# Reading a nanobody's interface with a Streptomyces DUF3846 protein

The starting design is a 112-residue nanobody, modelled against a helical stretch near the C-terminus of its target, a DUF3846 domain-containing protein from Streptomyces. Every structure and binding outcome here comes from computation rather than measurement.

Target sequence: MRIMTVTPTDVVYEVHSADATSLTTLQAECGGPVEAISLTADRVMWVHEDGKSLGQPFNRRATAALKAAGRAFPGDWIAGTAVITGRKGPETTSLTDEQLARTYQDLAIR

Starting nanobody: EVQLVESGGGLVQAGGSLRLSCVASGITLGDNANAWYRQPPGNERDWVATIFLSATVYADSVKGRFTVSRDNAKNTLYLQMNSLEPEDTATYYCWDFFADIWGQGTLVTVSS

Backbone model:
């Protein structure tokens, strides 16, 4: 299983484990309870559900990915660490190589 | 010092082909995410194609006509452009996600 973590300090890394898509792993990466934001039909962004109220820092790369997916309202932004996963219907899935290629493109600030 | 150097641009008639190269020094392209972008005259840079590991993804406007590839032994990224149209006229740049750097660009002009 393979997911991607994006920190507000511009660190981008893949998490590889048998339980990478589990709620436990998503919560560990985001630092608490998470909420889901649909990016596309097959990719989801996970963030701390209270990140803004906890004062978590602005995540410029995750915000860029939200905008690239066309999901941002004017003034929307992402606080704290974000995790990107695959999706198949209601299931959270591993990221494919193609999904990772698109995700790297979405995280580009250029 | 990290550098990306694009080459292979030039003047070509519509329907023609060109192969662009991007040679990296100071970094290894390897398994990194690398991309081609283009800037049409008087416009913003547009994404063209990305390669990560063996996976490739393309902008809709070039899909089926352009192919991105990488030769790790030569530390070189390629863009094969076929069935060129005047709308493909642009300066083409290669880009590396982790180094977050651009090359100086190579101009492609497609005449009708």
């Amino acid at each position: 299983m393979r997911i991607m973590t994006v920190t507000p300090t511009d660190v981008v890394y893949e998490v590889h484990s048998a339980d990478a898509t589990s709620l436990t792993t998503l919560q560990a990466e985001c630092g608490g309870p998470v909420e889901a934001i649909s990016l596309t039909a097959d990719r989801v962004m996970w963030v701390h559900e209270d990140g803004k109220s906890l004062g978590q820092p602005f995540n410029r790369r995750a915000t860029a990915a939200l905008k690239a997916a066309g999901r941002a309202f004017p003034g929307d932004w992402i606080a704290g660490t974000a995790v990107i996963t695959g999706r198949k219907g209601p299931e959270t899935t591993s990221l494919t190589d193609e999904q990772l290629a698109r995700t790297y493109q979405d995280l580009a600030i250029r | 010092e990290v550098q990306l150097v694009e080459s292979g641009g030039g003047l070509v008639q519509a329907g023609g082909s060109l192969r662009l190269s991007c040679v990296a020094s100071g970094i290894t392209l390897g398994d990194n995410a690398n991309a081609w972008y283009r800037q049409p005259p008087g416009n913003e840079r547009d994404w063209v194609a990305t390669i990560f590991l063996s996976a490739t993804v393309y902008a809709d406007s070039v899909k089926g006509r352009f192919t991105v590839s990488r030769d790790n032994a030569k530390n070189t990224l390629y863009l094969q452009m076929n069935s060129l149209e005047p709308e493909d006229t642009a300066t083409y740049y290669c880009w590396d996600f982790f180094a977050d750097i651009w090359g100086q660009g190579t101009l492609v002009t497609v005449s009708s």

Residues are numbered sequentially along each chain, not by an antibody scheme. In the binder's CDR2, Phe52 rests on target Leu100, Ala101 and Tyr104, Ala55 on target Asp97 and Glu98, and Val57 on target Ala101 and Arg102. Ala33 in CDR1 and Phe98 in CDR3 also meet target Tyr104, as does CDR3's Phe97, which reaches target Val12 and Leu107 too.

Further along, binder Trp47 lies against target Gln105 and binder Trp95 against target Ala108. Target Arg110 touches binder Trp102 and forms a salt bridge with binder Asp100.

All changes are to the binder. Each variant is made from, and compared with, the working design, meaning the best one so far.

## The three binding loops

Suppose Leu53 changes to Thr and Phe97 to Tyr. What happens to binding?

Prediction: It falls sharply, and the working design stays. Leu53 in CDR2 only grazes target Arg2 and Asp97, while Phe97 sits among target Val12, Tyr104 and Leu107. Both changes add a hydroxyl to a nonpolar position, and the variant has no reliable bound pose. This pair cannot show which change is responsible.

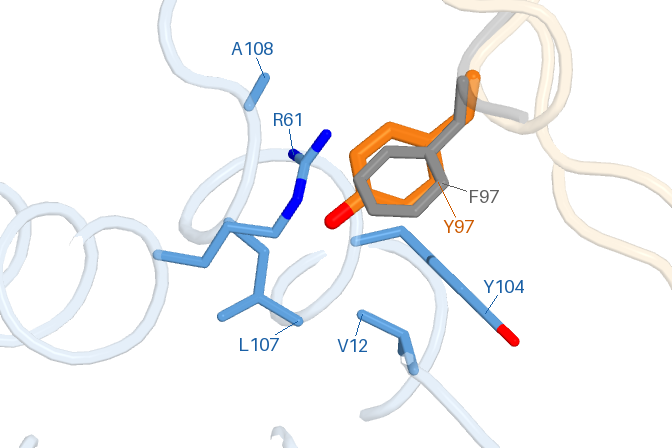
Phe97 to Tyr, laid onto the earlier design's pose near target Val12, Arg61, Tyr104, Leu107 and Ala108, with the old side chain gray, the new one orange and target residues blue. Dashes in these pictures mark polar contacts in a single prediction; the text goes by what most predictions agree on, which may be fewer bonds.

Does changing Asp31 to Ser improve the fit with the target?

Prediction: Yes, binding improves, and Ser31 is carried forward. Neither residue makes lasting contact with the target from this CDR1 position, although binder Phe52 gains contact with target Asp97. Removing a negative charge may help indirectly, but the contacts establish no mechanism.

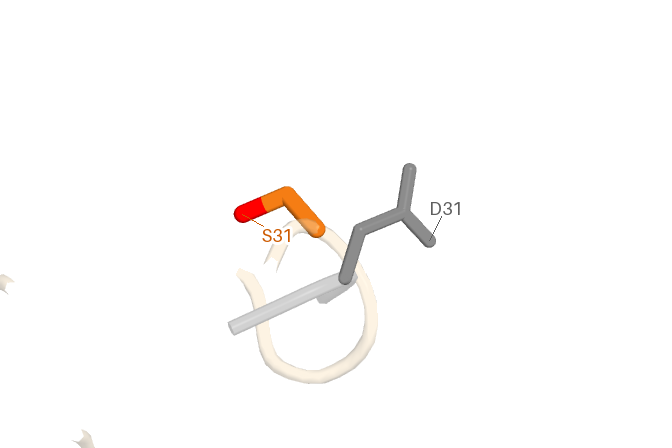
Asp31 to Ser, with no target residue close enough to draw.

Is a variant with Gly30 to Glu and Asn32 to Arg a tighter or looser binder than the working design?

Prediction: Tighter, and both changes are kept. These CDR1 positions stay clear of the target before and after, so contacts do not explain the gain. The new charges or the loss of a flexible glycine might affect the loop's shape, but neither change can take the credit from this comparison.

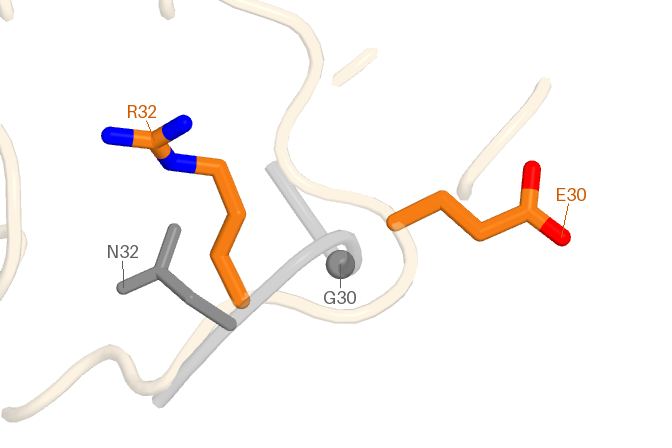
Gly30 to Glu and Asn32 to Arg, with no target residue near enough to show.

## CDR2 along the target helix

Does changing Ala55 to Phe strengthen the binder's hold?

Prediction: No, binding becomes much weaker, so Ala55 stays. Its methyl group lies against target Asp97 and Glu98, whereas the Phe variant finds no dependable pose. A large ring probably has no room so close to the helix, and offers little to two acidic neighbours.

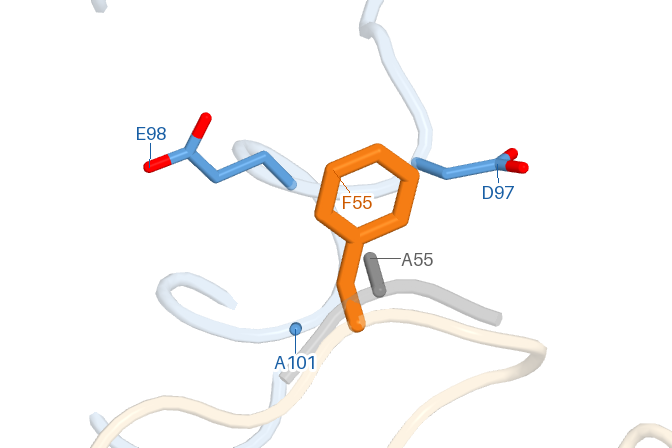
Ala55 to Phe beside target Asp97, Glu98 and Ala101.

What happens to binding if Phe52 becomes Leu?

Prediction: It decreases greatly, and Phe52 is retained. Leu still reaches target Leu100 and Tyr104 but loses Ala101. Binder Thr50 picks up that alanine, and binder Val57 gains target Asp97 and Glu98.

Meanwhile, binder Ala55 loses target Glu98, binder Phe98 loses target Tyr104, and binder Trp102 loses target Arg110. Such scattered effects suggest that the broad aromatic ring helps seat the whole nanobody in a way the smaller Leu cannot.

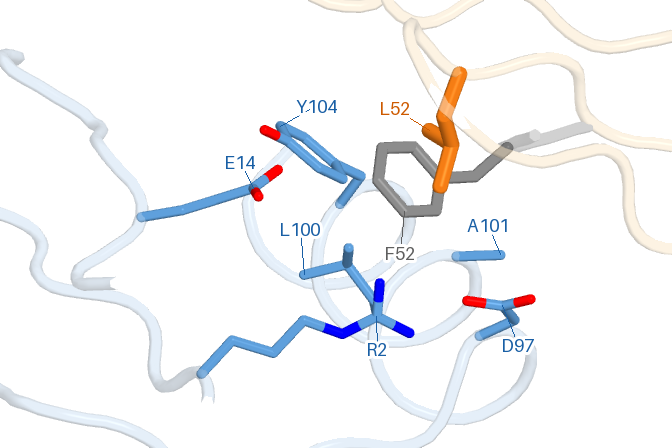
Phe52 to Leu among target Arg2, Glu14, Asp97, Leu100, Ala101 and Tyr104.

Does Tyr58 to Gln make the two surfaces more complementary?

Prediction: No, binding is about unchanged, and the working design keeps Tyr58. Either side chain merely brushes target Arg102, so the aromatic ring appears to add little at this edge of CDR2.

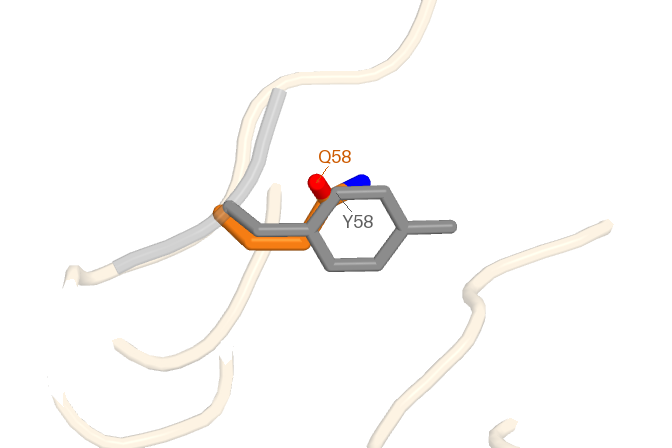
Tyr58 to Gln, with no target residue within drawing range.

## CDR3 and the positions around the helix

Does Phe97 to Leu give a tighter or looser binder?

Prediction: Far looser, and the change is dropped. In the working design, Phe97 now touches target Ala108 as well as Val12, Tyr104 and Leu107. With Leu, no trustworthy pose emerges. Leu is also hydrophobic, so this patch seems to need the size or flatness of the ring as well.

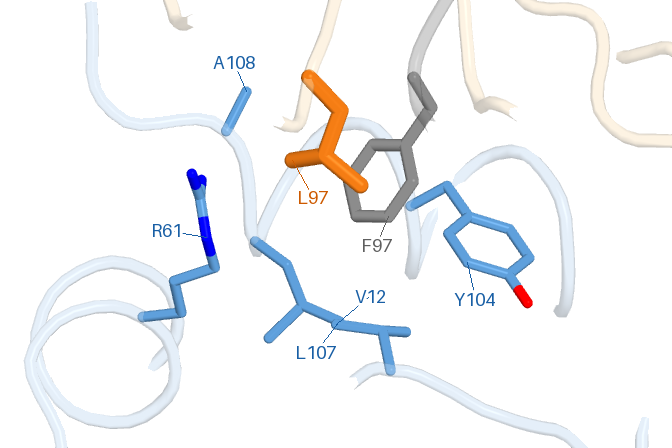
Phe97 to Leu near target Val12, Arg61, Tyr104, Leu107 and Ala108.

Does returning Arg32 to Asn strengthen the hold on the target?

Prediction: No, binding weakens, and Arg32 stays. Neither residue touches the target steadily, yet binder Phe97 trades its contact with target Ala108 for one with Arg61. Because Glu30 remains, this variant shows that Arg32 itself helps in this background, perhaps by influencing how the loops sit. The separate contribution of Glu30 is unknown.

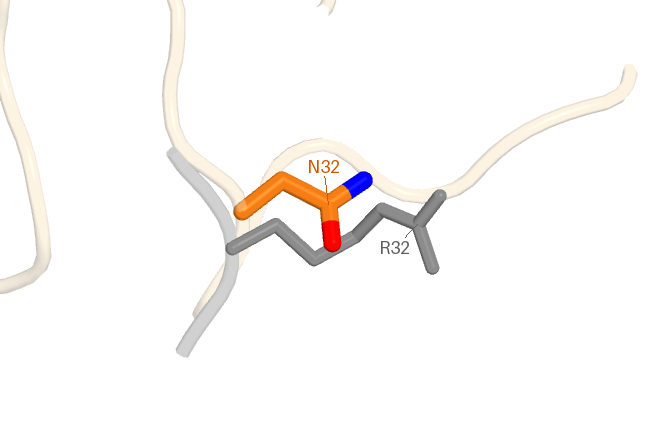
Arg32 to Asn, with no target residue close enough to appear.

Suppose Phe97 becomes Arg. How does binding respond?

Prediction: It drops steeply, so Phe97 remains. The ring's contacts with target Val12, Tyr104, Leu107 and Ala108 give way to an uncertain pose. A charged, flexible side chain is probably a poor match for this largely nonpolar patch, especially with target Arg61 nearby.

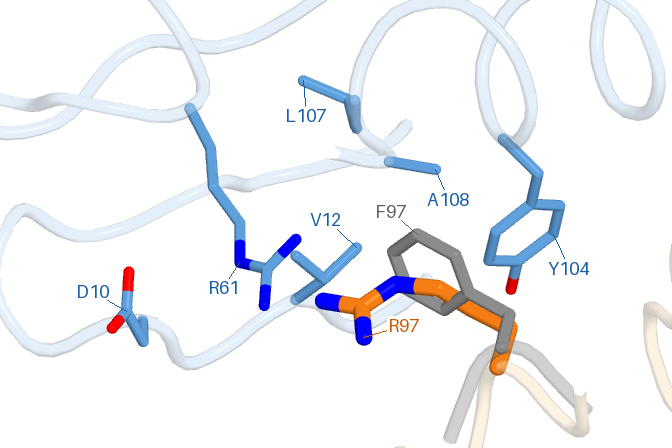
Phe97 to Arg near target Asp10, Val12, Arg61, Tyr104, Leu107 and Ala108.

Does Ala33 to Leu improve the fit at the interface?

Prediction: No, binding is much worse, and Ala33 is kept. This CDR1 alanine lies directly against target Tyr104, and the Leu variant cannot be placed with confidence. The extra bulk may crowd a tyrosine that binder Phe52, Phe97 and Phe98 already surround.

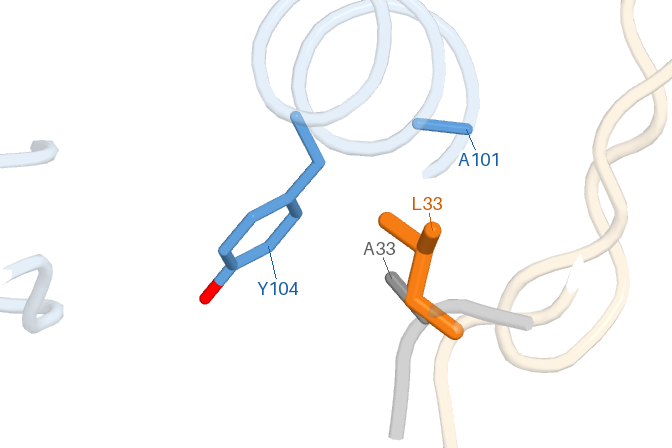
Ala33 to Leu beside target Ala101 and Tyr104.

Relative to the working design, is the Thr50 to Ser variant tighter or looser?

Prediction: Looser, so Thr50 stays. Both residues lightly touch target Ala101 and Gln105 from CDR2. Ser keeps the hydroxyl but lacks the methyl group, and binder Phe97 again loses target Ala108 and gains Arg61. The methyl may help position the binder, although the local contacts show no difference.

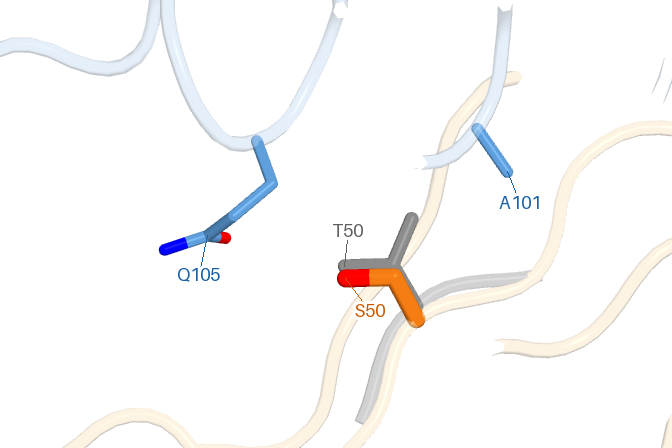
Thr50 to Ser beside target Ala101 and Gln105.

Does Phe97 to Tyr, on its own, strengthen the binder's hold?

Prediction: No, binding is far weaker, and the variant is set aside. Phe fits against target Val12, Tyr104, Leu107 and Ala108, but Tyr yields no convincing pose. The added hydroxyl may lack room or a hydrogen-bond partner. This change could account for the earlier loss alongside Leu53 to Thr, whose own effect remains unknown.

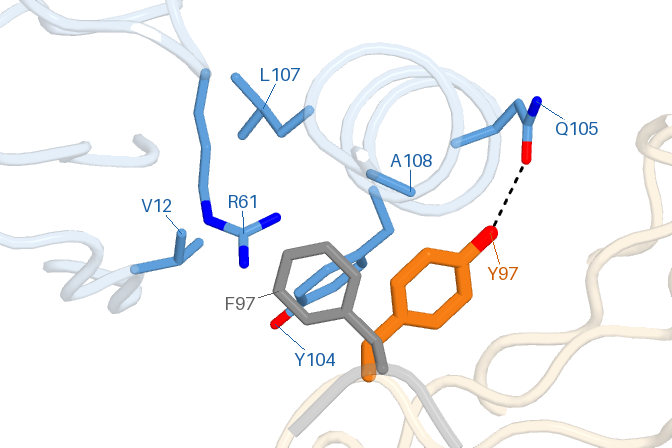
Phe97 to Tyr near target Val12, Arg61, Tyr104, Gln105, Leu107 and Ala108.

## The CDR2 turn and the other loops

What happens to binding with Ala55 to Ile together with Asp100 to Gly?

Prediction: It decreases sharply, and neither change is kept. Ala55 sits against target Asp97 and Glu98, while binder Asp100 in CDR3 now only skims target Ile109. The variant has no reliable pose. Crowding by Ile would agree with the Phe result at position 55, but a more flexible CDR3 could also contribute.

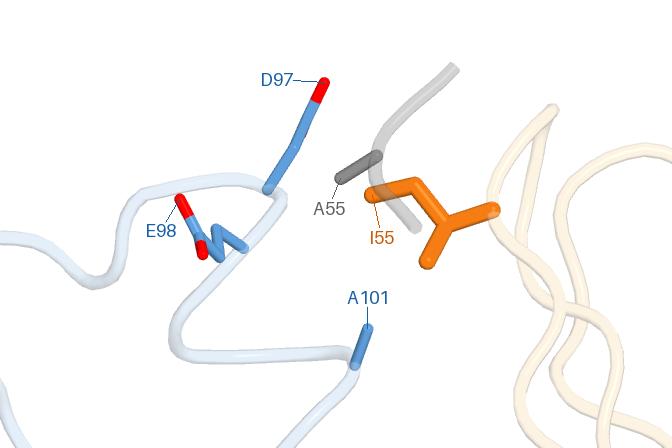
Ala55 to Ile beside target Asp97, Glu98 and Ala101.

Does Ala55 to Thr improve complementarity with the target?

Prediction: No, binding worsens greatly, and Ala55 remains. Thr could in principle donate a hydrogen bond to target Asp97 or Glu98, the residues Ala touches, yet no settled pose results. Polar and nonpolar replacements both fare badly and all are larger than Ala, which points to limited space.

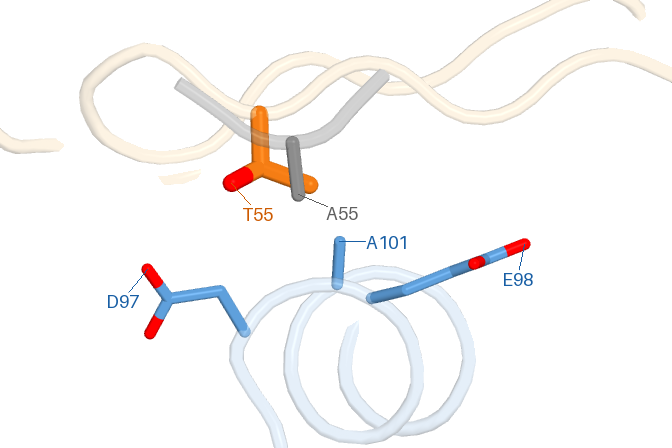
Ala55 to Thr next to target Asp97, Glu98 and Ala101.

Is the Val57 to Lys variant a tighter or looser binder?

Prediction: Much looser, so Val57 stays. Val nestles against target Ala101 and Arg102, whereas the Lys variant has no dependable placement. Although target Glu98 is nearby, Lys probably sacrifices compact nonpolar packing and brings a positive charge close to Arg102.

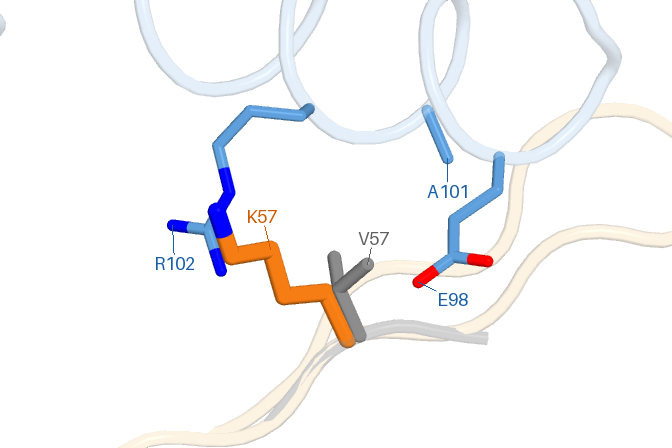
Val57 to Lys, laid onto the earlier design's pose near target Glu98, Ala101 and Arg102.

Does Phe97 to Met strengthen the grip on the target?

Prediction: No, binding weakens severely, and Phe97 is retained. Met is nonpolar and adaptable, but no credible pose replaces the ring's fit against target Val12, Tyr104, Leu107 and Ala108. Taken with Leu, Arg and Tyr, this suggests that the patch needs a flat, rigid ring with no polar tip.

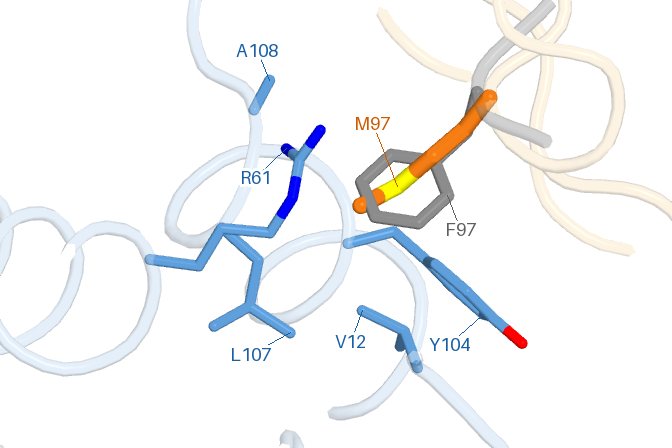
Phe97 to Met near target Val12, Arg61, Tyr104, Leu107 and Ala108.

Suppose Thr56 changes to Gly. What happens to binding?

Prediction: It increases, and Gly56 joins the working design. Neither residue holds a contact with the target, but binder Thr50 now rests firmly against target Gln105. Gly allows backbone angles that Thr disfavors, so it may let CDR2 settle more comfortably between Ala55 and Val57.

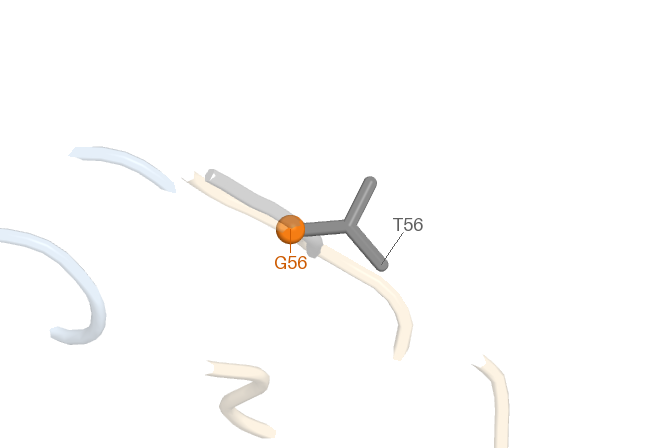
Thr56 to Gly, with no target residue near enough to draw.

Does Asn34 to Ser improve the fit with the target?

Prediction: No, binding stays about the same, and Asn34 is kept. Neither small polar side chain engages the target from this CDR1 position, which is consistent with the neutral result.

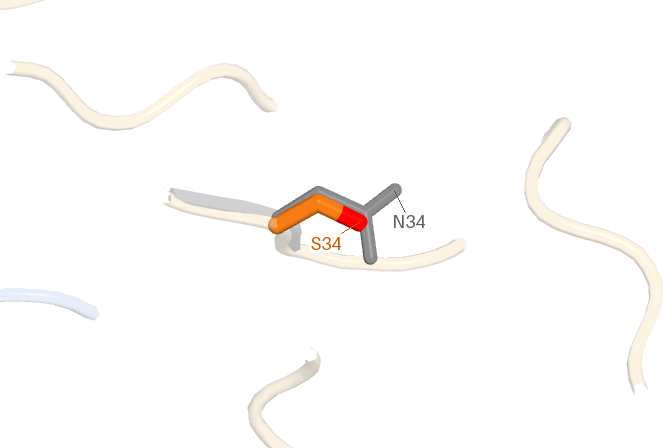
Asn34 to Ser, with no target residue close enough to show.

## The whole interface

The best design overall carries Gly30 to Glu, Asp31 to Ser, Asn32 to Arg and Thr56 to Gly.

Final nanobody: EVQLVESGGGLVQAGGSLRLSCVASGITLESRANAWYRQPPGNERDWVATIFLSAGVYADSVKGRFTVSRDNAKNTLYLQMNSLEPEDTATYYCWDFFADIWGQGTLVTVSS

It is predicted to bind far better than the starting design, with moderate confidence in the modelled interface. None of the changed residues makes steady contact with the target, so their benefit is presumably indirect.

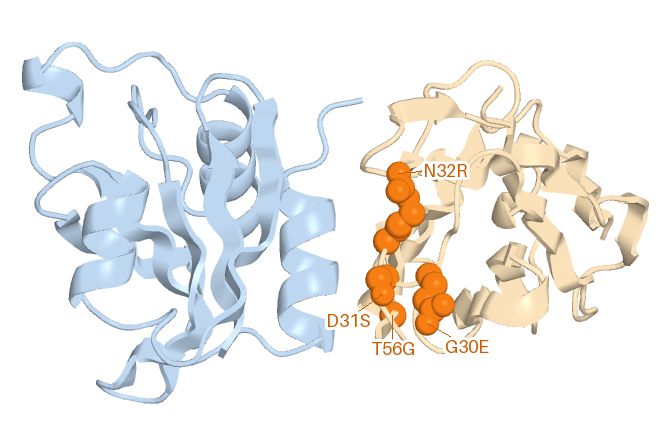
The final complex, with the target pale blue, the binder pale orange and the side chains that differ from the start as orange spheres.

## What this target wants from a binder

The predictions favor a close fit along the target helix from Asp97 to Leu107. Binder Phe52 and Phe97 flank target Tyr104, and both positions prefer Phe to every replacement tried. Binder positions 33 and 55 favor the small Ala, and position 57 favors compact, nonpolar Val over Lys.

In the final model, binder Tyr37, Trp47 and Thr50 hydrogen-bond to target Gln105, and Tyr37 also bonds to target Arg110. Binder Trp95 and Trp102 lie against that arginine, and binder Phe98 against target Tyr104. Of these supporting positions only Thr50 is varied, and it is preferred to Ser.

The predictions argue against adding bulk at binder positions 33 and 55, replacing the rings at 52 and 97, or placing a positive charge at 57 or 97. They favor keeping that core intact and adjusting the loop positions beside it, with Ser31, Arg32 (alongside Glu30) and Gly56.